Q: How does a small protein grip a site made largely of beta strands, where backbone groups need hydrogen-bond partners and oily side chains lie close to charged ones? The target is a DUF3237 domain containing protein from leotiomyceta, and the starting design is a 66-residue minibinder.

Target: MQVNCKAGLYDDAVPHGIRTAIPIVEGEFRGPRLNGRVINLGADWGLTDPRTNIFSADTRYQIQTYDGAWIYVRTSGASQPGGESHLRVVFETGDRRYYWLNSVVSVAVLNSVLDYEGGYWLQIDVWNLGKEWTETPWVNGTTA

Starting binder: HPEKIIRIRMKGLFPFEVDVKRDGVETVKRVVVDSNGRVVEMSGDDDDEEVKRAAREAAREMLRRF

Co-folded model of the target and the binder:
């Protein structure tokens, strides 16, 4: 008996390598100003470069704060020596409570982290390049 | 000095196509492995341990890229 396992049921050979879809199905996030859950609607559309075998993440998903705000998240970036990935992160939301995220320029580190049940979490630590607005500079007369 | 915005922890699903050749007969199985290394879906014969083992190893390899 011979058994061959191909990486990713959704692998596609493309001009730049192999495009692999990895569904994102659950999660949570915690931070100083927002906390919530990862919505089961998104994927990493990663790319493996066959010349180097380096994987680059290309992820789009949605998160929801526990107080009900919807936040779109997009990430991209490549694996590094030693196995972590470094990501560019973009946030987008219309929710006034978290609107300051739209102006954030951020980077992140992705690692696989052992959970206490013997599996792995995909863990992303997201850092602001600078400081965020503490008060959004609304244009005069744009309030309700 | 940069400020932490959030820490995210998430789980993915890793769907694989597994080619099986037995006695000259080739078949293809769809296998889905979660981030805990558990097979959560498999087409056809649900008791094929060699197919499950191959899929779990592939998922572990993919997780090492992170």
């Amino acid at each position: 008996m011979q058994v061959n396992c191909k990486a990713g049921l959704y692998d596609d050979a493309v001009p730049h390598g192999i495009r692999t879809a990895i569904p994102i199905v659950e999660g949570e996030f915690r931070g100083p100003r927002l906390n919530g859950r990862v919505i089961n609607l998104g994927a990493d559309w990663g790319l493996t470069d066959p010349r180097t075998n380096i994987f680059s993440a290309d992820t789009r998903y949605q998160i929801q704060t526990y107080d009900g705000a919807w936040i779109y998240v997009r990430t991209s970036g490549a694996s590094q020596p030693g196995g972590e990935s470094h990501l560019r992160v973009v946030f987008e939301t219309g929710d006034r409570r978290y609107y300051w995220l739209n102006s954030v320029v951020s980077v992140a580190v992705l690692n696989s982290v052992l959970d206490y049940e013997g599996g792995y979490w995909l863990q992303i630590d997201v850092w602001n390049l600078g400081k965020e607005w503490t008060e959004t500079p609304w244009v005069n007369g744009t309030t309700a | 000095h940069p400020e932490k915005i959030i820490r995210i922890r998430m789980k993915g699903l890793f769907p694989f196509e597994v080619d099986v050749k037995r006695d000259g007969v080739e078949t293809v199985k769809r296998v889905v492995v979660d981030s805990n290394g558990r097979v959560v879906e498999m087409s056809g014969d649900d008791d094929d341990e060699e197919v499950k083992r191959a899929a779990r190893e592939a998922a572990r390899e993919m997780l090492r890229r992170f």

A: The binder lays a long strand against the target's strands, pairing backbone with backbone, while a helix and loops add further contacts. All structures and binding effects here are computed, so they are plausible estimates and not measurements.

Q: Each candidate mutates the binder's working design, the best so far. What happens with methionine in place of Glu3 and tryptophan in place of Leu63?

A: The predicted effect is strongly negative, so the starting design stays. Glu3, in a loop, makes a backbone hydrogen bond with target Asn128, and the helix residue Leu63 touches target Ser112 and Tyr120. The candidate cannot be placed reliably on the target, so neither mutation can be singled out.

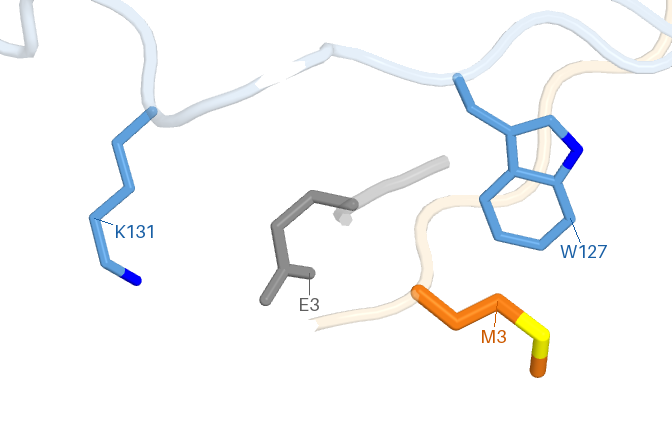
Methionine in place of Glu3, overlaid on the earlier design's pose near target Trp127 and Lys131, with the old side chain gray, the new one orange and target residues blue. Only one of the repeated predictions is pictured each time, with dashes for its possible hydrogen bonds; a bond that most other predictions lack is treated as absent in the text.

Q: What about glutamate in place of Ile8, on the long strand?

A: It underperforms in silico and is dropped. Like isoleucine, glutamate touches target Phe29 and pairs with the backbone of Ile124, and it also reaches Val38 and hydrogen-bonds to Tyr61. Burying a charge in such oily surroundings probably costs more than that bond repays.

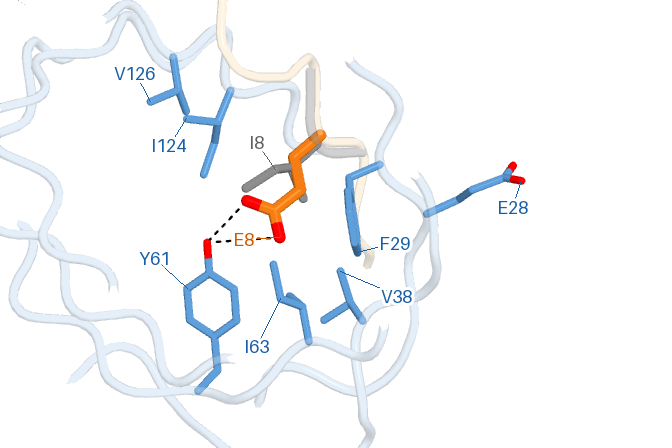
Glutamate in place of Ile8, with target Phe29, Val38, Tyr61 and Ile124.

Q: And proline in place of Lys4, in the loop before that strand?

A: The predicted effect is positive, and Pro4 enters the working design. Proline still rests against target Asp125 and Trp127 but gives up lysine's salt bridge to Asp125. Its ring may stiffen the loop, though the contacts alone do not explain the gain.

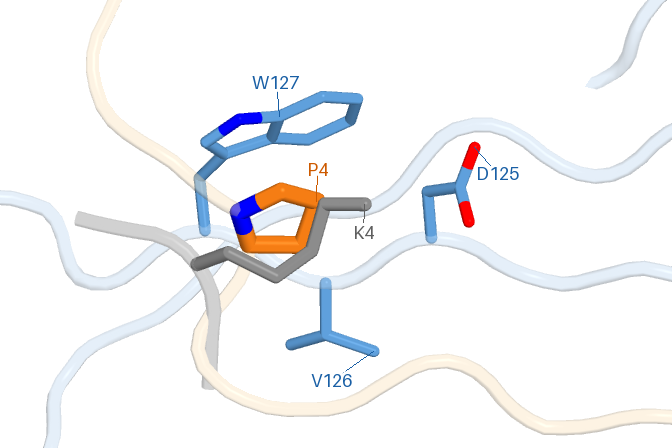
Proline in place of Lys4, with target Asp125, Val126 and Trp127.

Q: How does arginine in place of Asp19 fare?

A: This candidate outperforms the working design in silico and replaces it. Asp19 forms a salt bridge with target Lys6 and a backbone hydrogen bond with Asn4. Arginine loses the bridge and pairs with the backbone of Lys6 instead. This end of the binder's strand seems to slide into a different register, or alignment of paired residues, which may fit better.

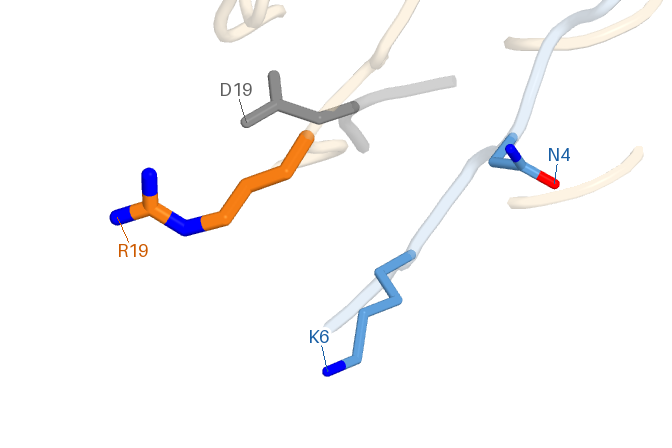
Arginine in place of Asp19, with target Asn4 and Lys6.

Q: Suppose there is valine in place of Pro2 and histidine in place of Leu63?

A: The predicted effect is neutral, and neither is kept. Valine preserves the backbone hydrogen bond to target Trp127. Histidine stays against target Tyr120 and adds a hydrogen bond to Ser112, but that brings the pair no net advantage.

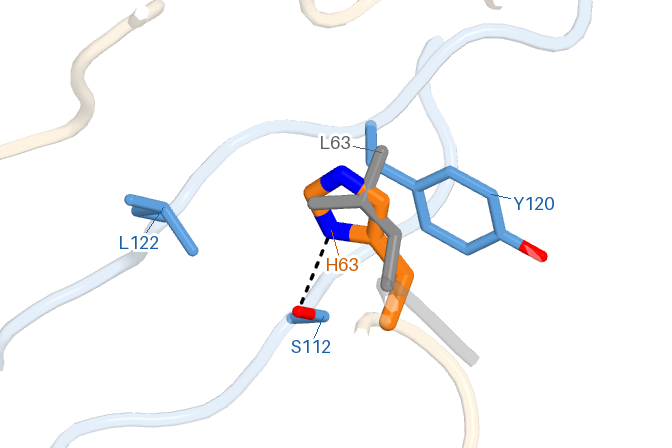
Histidine in place of Leu63, with target Ser112, Tyr120 and Leu122.

Q: What does isoleucine in place of Pro15 do, midway along the strand?

A: Its predicted effect is negative, so proline stays. Pro15 lies against target Tyr10 and pairs with its backbone, whereas isoleucine pairs with Gly8 and touches Leu9 and Pro23. Binder Arg19 also slips back to target Asn4. Proline, with its restricted backbone, may help set the strand's alignment.

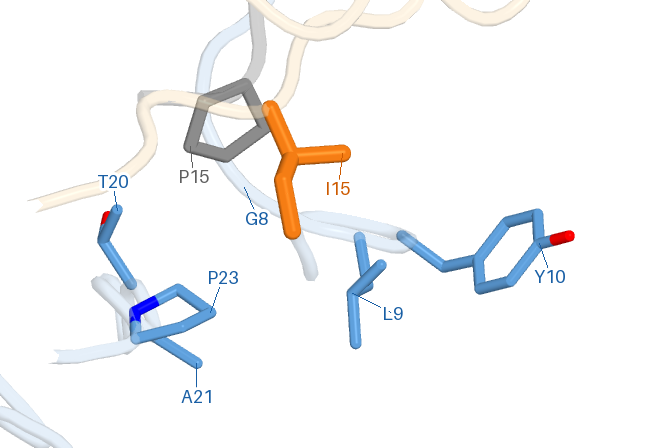
Isoleucine in place of Pro15, with target Gly8, Leu9, Tyr10 and Pro23.

Q: What comes of valine in place of Gly12 together with leucine in place of Gly37?

A: The pair outperforms the working design in silico, and both are carried forward. Gly12, on the strand, only grazes the target, while valine nestles among target Ile22, Pro23, Ile24 and Leu122. Gly37, in a loop, has no lasting contact, while leucine meets target Tyr120. Both plausibly cover nonpolar surface that glycine leaves open, but their shares of the gain are unknown.

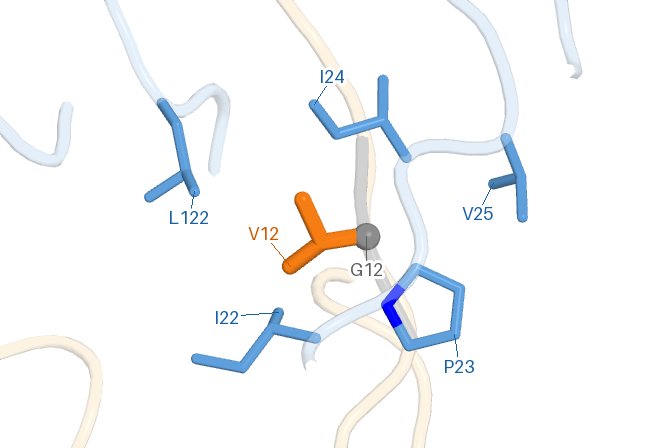
Valine in place of Gly12, with target Ile22, Pro23, Ile24 and Leu122.

Q: And glycine in place of Pro2 with proline in place of Ala54?

A: The prediction hardly moves, and the working design stands. Glycine keeps the hydrogen bond to target Trp127, which needs only the binder's backbone. On the helix, proline makes weaker contact with target Cys5 than alanine does, at no evident net cost.

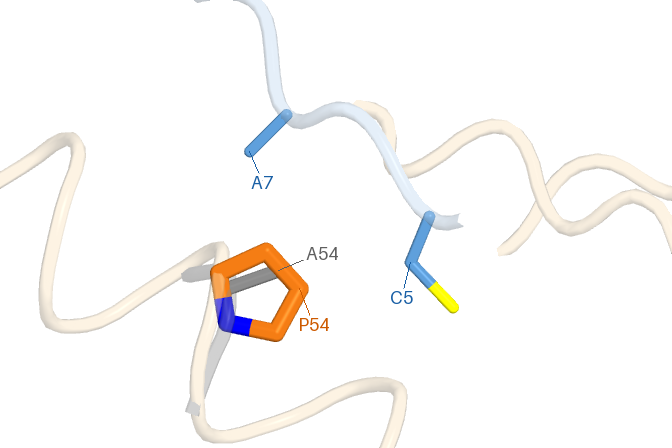
Proline in place of Ala54, with target Cys5 and Ala7.

Q: What about leucine in place of Ile6 and phenylalanine in place of Arg22?

A: They perform on a par with the working design in silico and are set aside. Leucine fills the same pocket of target Phe29, Leu34, Phe91 and Val126, as suits a similar oily side chain. At the strand's far end, phenylalanine keeps arginine's contact with target Met1 but loses Val3.

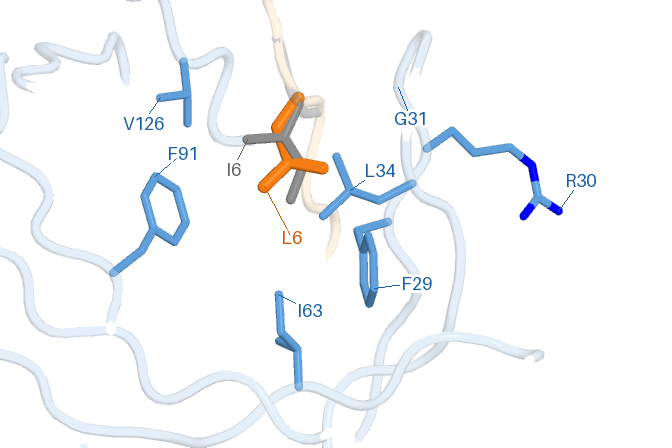
Leucine in place of Ile6, with target Phe29, Leu34, Phe91 and Val126.

Q: How about histidine in place of Ile5 and tyrosine in place of Arg64?

A: No clear effect is predicted, so neither is adopted. Histidine keeps the backbone pairing with target Val126, trades packing there for Trp127, and hydrogen-bonds to the backbone of Asn128. Binder position 64, on the helix, only brushes target Gly83 with either side chain.

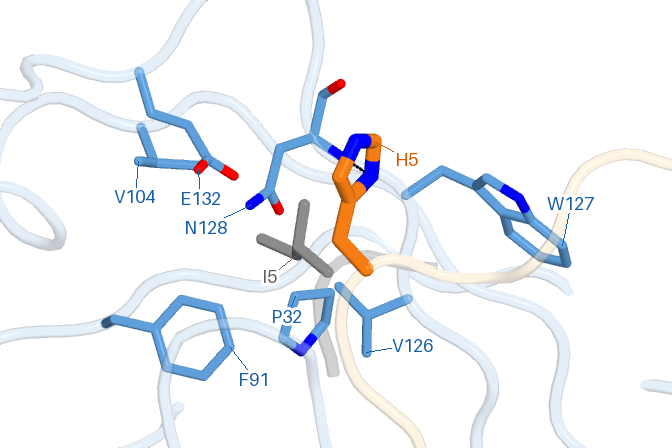
Histidine in place of Ile5, with target Val126, Trp127 and Asn128.

Q: And methionine in place of Ile5 with glycine in place of Glu17?

A: The result is level in silico, leaving the working design unchanged. Methionine reaches further, to target Leu34, Phe91 and Val104, although binder Ile6 loses Phe91. Glycine gives up glutamate's packing on target Tyr10 and its backbone bond to Gly8. Gains and losses may cancel, or both may be small.

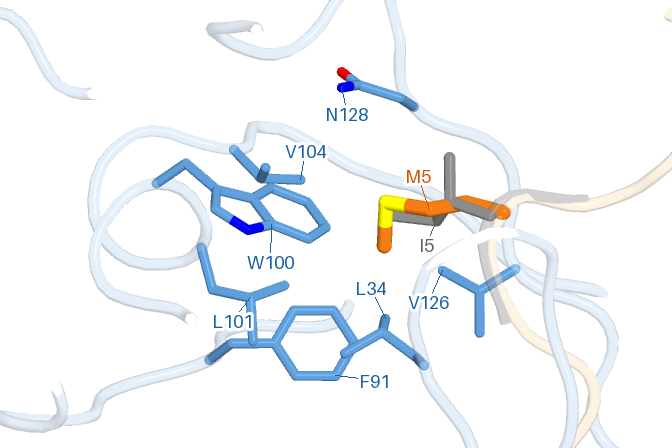
Methionine in place of Ile5, with target Leu34, Phe91, Val104 and Val126.

Q: What follows from asparagine in place of Arg22 and arginine in place of Glu50?

A: The predicted effect is negligible, and both are left behind. Asparagine touches target Met1 but no longer Val3, and on the helix arginine meets target Val3 just as glutamate does. Neither position has a salt bridge to the target, which may explain the tolerance for changes in charge.

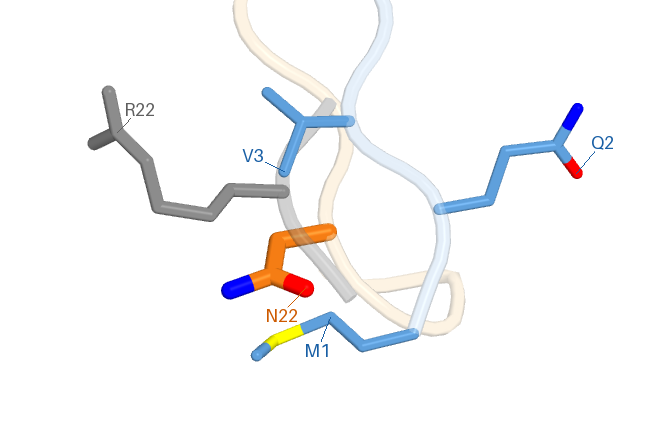
Asparagine in place of Arg22, with the old binder overlaid on the new pose, near target Met1, Gln2 and Val3.

Q: What if methionine in place of Ile5 comes with phenylalanine in place of Lys11?

A: That combination underperforms in silico and is discarded. Methionine again reaches the target's oily cluster, now including Trp100. On the strand, phenylalanine keeps the backbone bonds to target Val25 and Glu26 but loses lysine's salt bridge to Asp115 and hydrogen bond to the Tyr120 backbone.

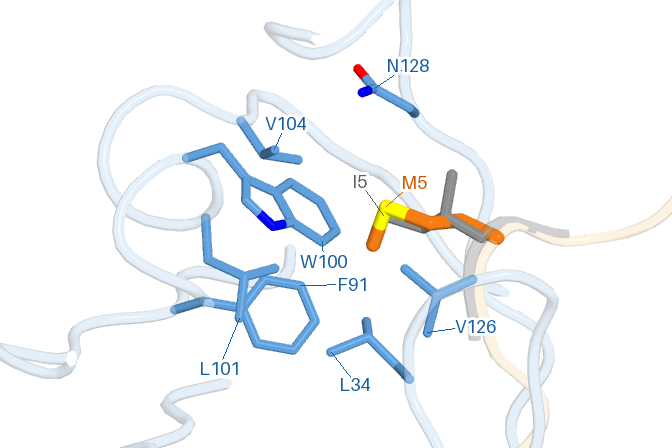
Methionine in place of Ile5, with target Leu34, Phe91, Trp100 and Val104.

Q: And phenylalanine in place of Lys11 alone?

A: Here too the predicted effect is negative, so lysine stays, and this mutation could account for the previous result. The ring lies against target Val25, Glu26 and Trp121, but the same polar bonds disappear. Lysine seems to suit the spot because its chain packs against the target while its charged tip answers Asp115.

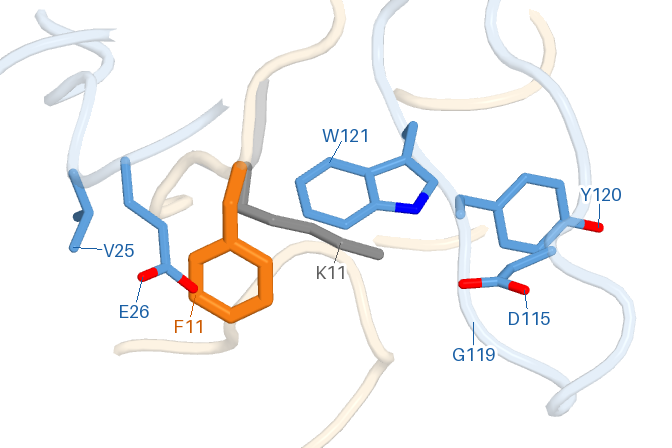
Phenylalanine in place of Lys11, with target Glu26, Asp115, Tyr120 and Trp121.

Q: What happens on going back, with lysine in place of Pro4?

A: The two are about equal in silico, and Pro4 remains. The salt bridge to target Asp125 returns, as does binder Glu3's backbone bond to target Asn128, though Glu3 also comes near the like charge of target Glu132. Proline's earlier advantage may depend on the rest of the sequence.

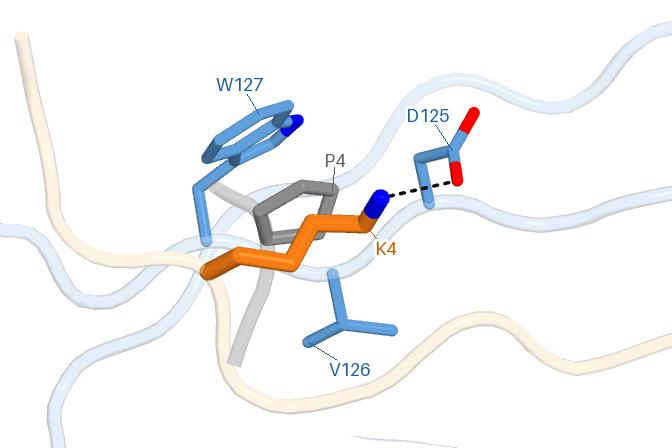
Lysine in place of Pro4, with target Asp125, Val126 and Trp127.

Q: What does tyrosine in place of Phe16 bring?

A: Essentially no change is predicted, so phenylalanine is retained. Both rings touch target Gly8, but tyrosine exchanges Leu9 for Cys5, and its neighbors on the strand shift backbone partners. This stretch apparently has more than one workable alignment.

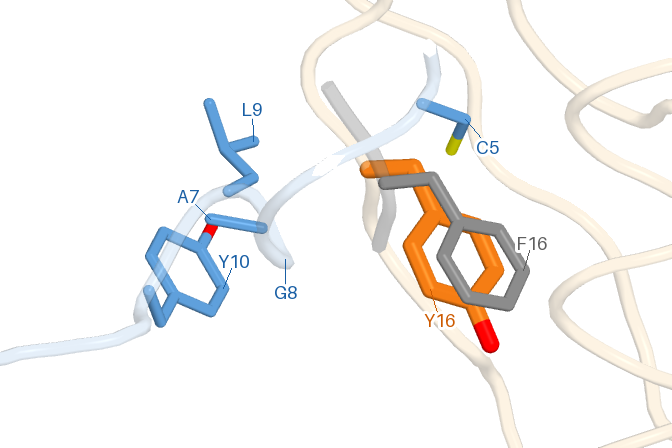
Tyrosine in place of Phe16, with target Cys5, Gly8 and Leu9.

Q: And glutamate in place of Ala58, on the helix?

A: It matches the working design in silico and is not taken up. Alanine scarcely reaches target Ala7, while the longer glutamate rests on it. The charge finds no partner on the target, and the added contact seems too minor to matter.

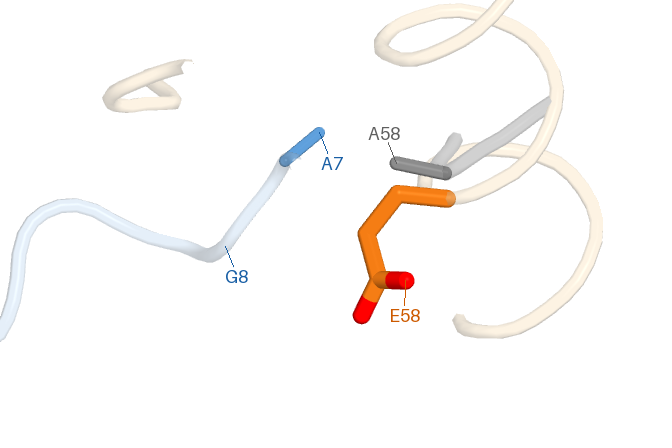
Glutamate in place of Ala58, with target Ala7 and Gly8.

Q: How does valine in place of Ile8 compare?

A: Its predicted effect is neutral, and isoleucine stays. Valine preserves both the contact with target Phe29 and the backbone bond to Ile124. Set beside the glutamate result, this suggests that being nonpolar matters more here than exact size.

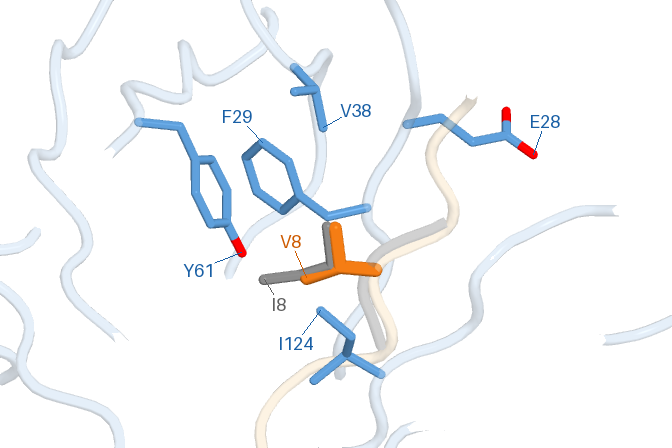
Valine in place of Ile8, with target Phe29, Val38, Tyr61 and Ile124.

Q: What about leucine in place of Arg19 and alanine in place of Phe66?

A: The candidate performs about as well in silico and is not kept. Leucine pairs with the backbone of target Asn4 instead of Lys6. At the binder's tail, alanine loses phenylalanine's packing on target Phe55, Leu110 and Leu122 and its backbone bonds to Gly83 and Glu84. The contacts do not explain why so much can go at no apparent cost.

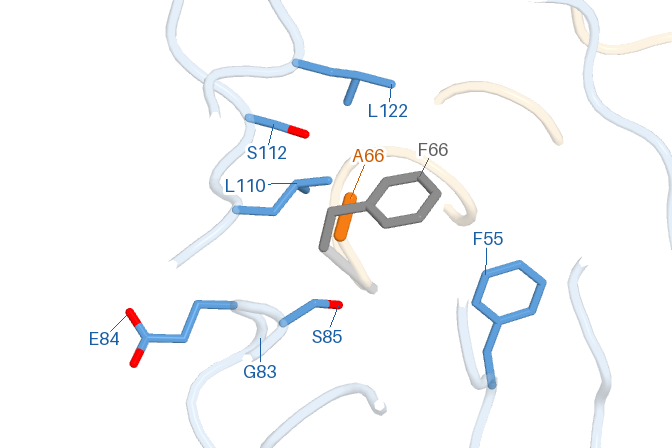
Alanine in place of Phe66, with target Phe55, Gly83, Glu84, Leu110 and Leu122.

Q: Which design is best overall?

A: It is the one with proline in place of Lys4, valine in place of Gly12, arginine in place of Asp19 and leucine in place of Gly37. It far outperforms the starting design in silico, with a confidently predicted interface.

Final binder: HPEPIIRIRMKVLFPFEVRVKRDGVETVKRVVVDSNLRVVEMSGDDDDEEVKRAAREAAREMLRRF

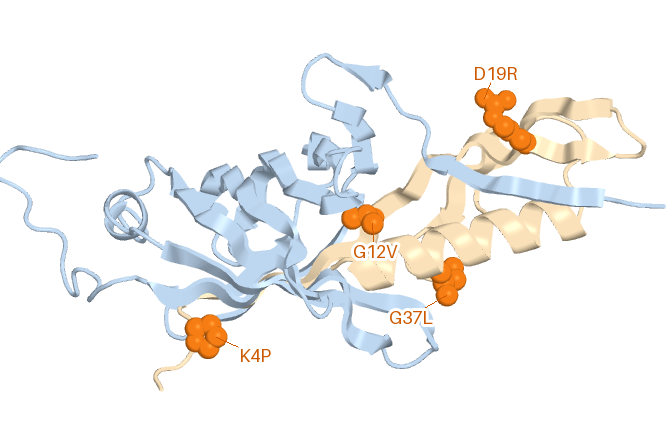
The final complex, with the target pale blue, the binder pale orange and the side chains that differ from the start as orange spheres.

Q: What does this target want from a binder?

A: The predictions favor a long strand with continuous backbone pairing, its core at binder positions 5 to 13. They favor nonpolar side chains at 6 and 8, facing target Phe29, where similar substitutes are tolerated, and Met10 sits alongside, against target Ile24 and Tyr61. Valine at 12 and leucine at 37 are favored as a pair, covering the target around Ile24 and Tyr120. Lysine is preferred at 11, opposite target Asp115, and proline at 15.

Arginine at 19 and proline at 4 each help when introduced, but later candidates replace them without a clear predicted loss. Binder positions 2, 5, 22, 50 and 58 appear permissive, and extra contacts alone do not ensure a gain. The predictions argue against burying an acid at 8, trading Lys11's polar bonds for an aromatic ring, putting isoleucine at 15, or combining methionine at 3 with tryptophan at 63.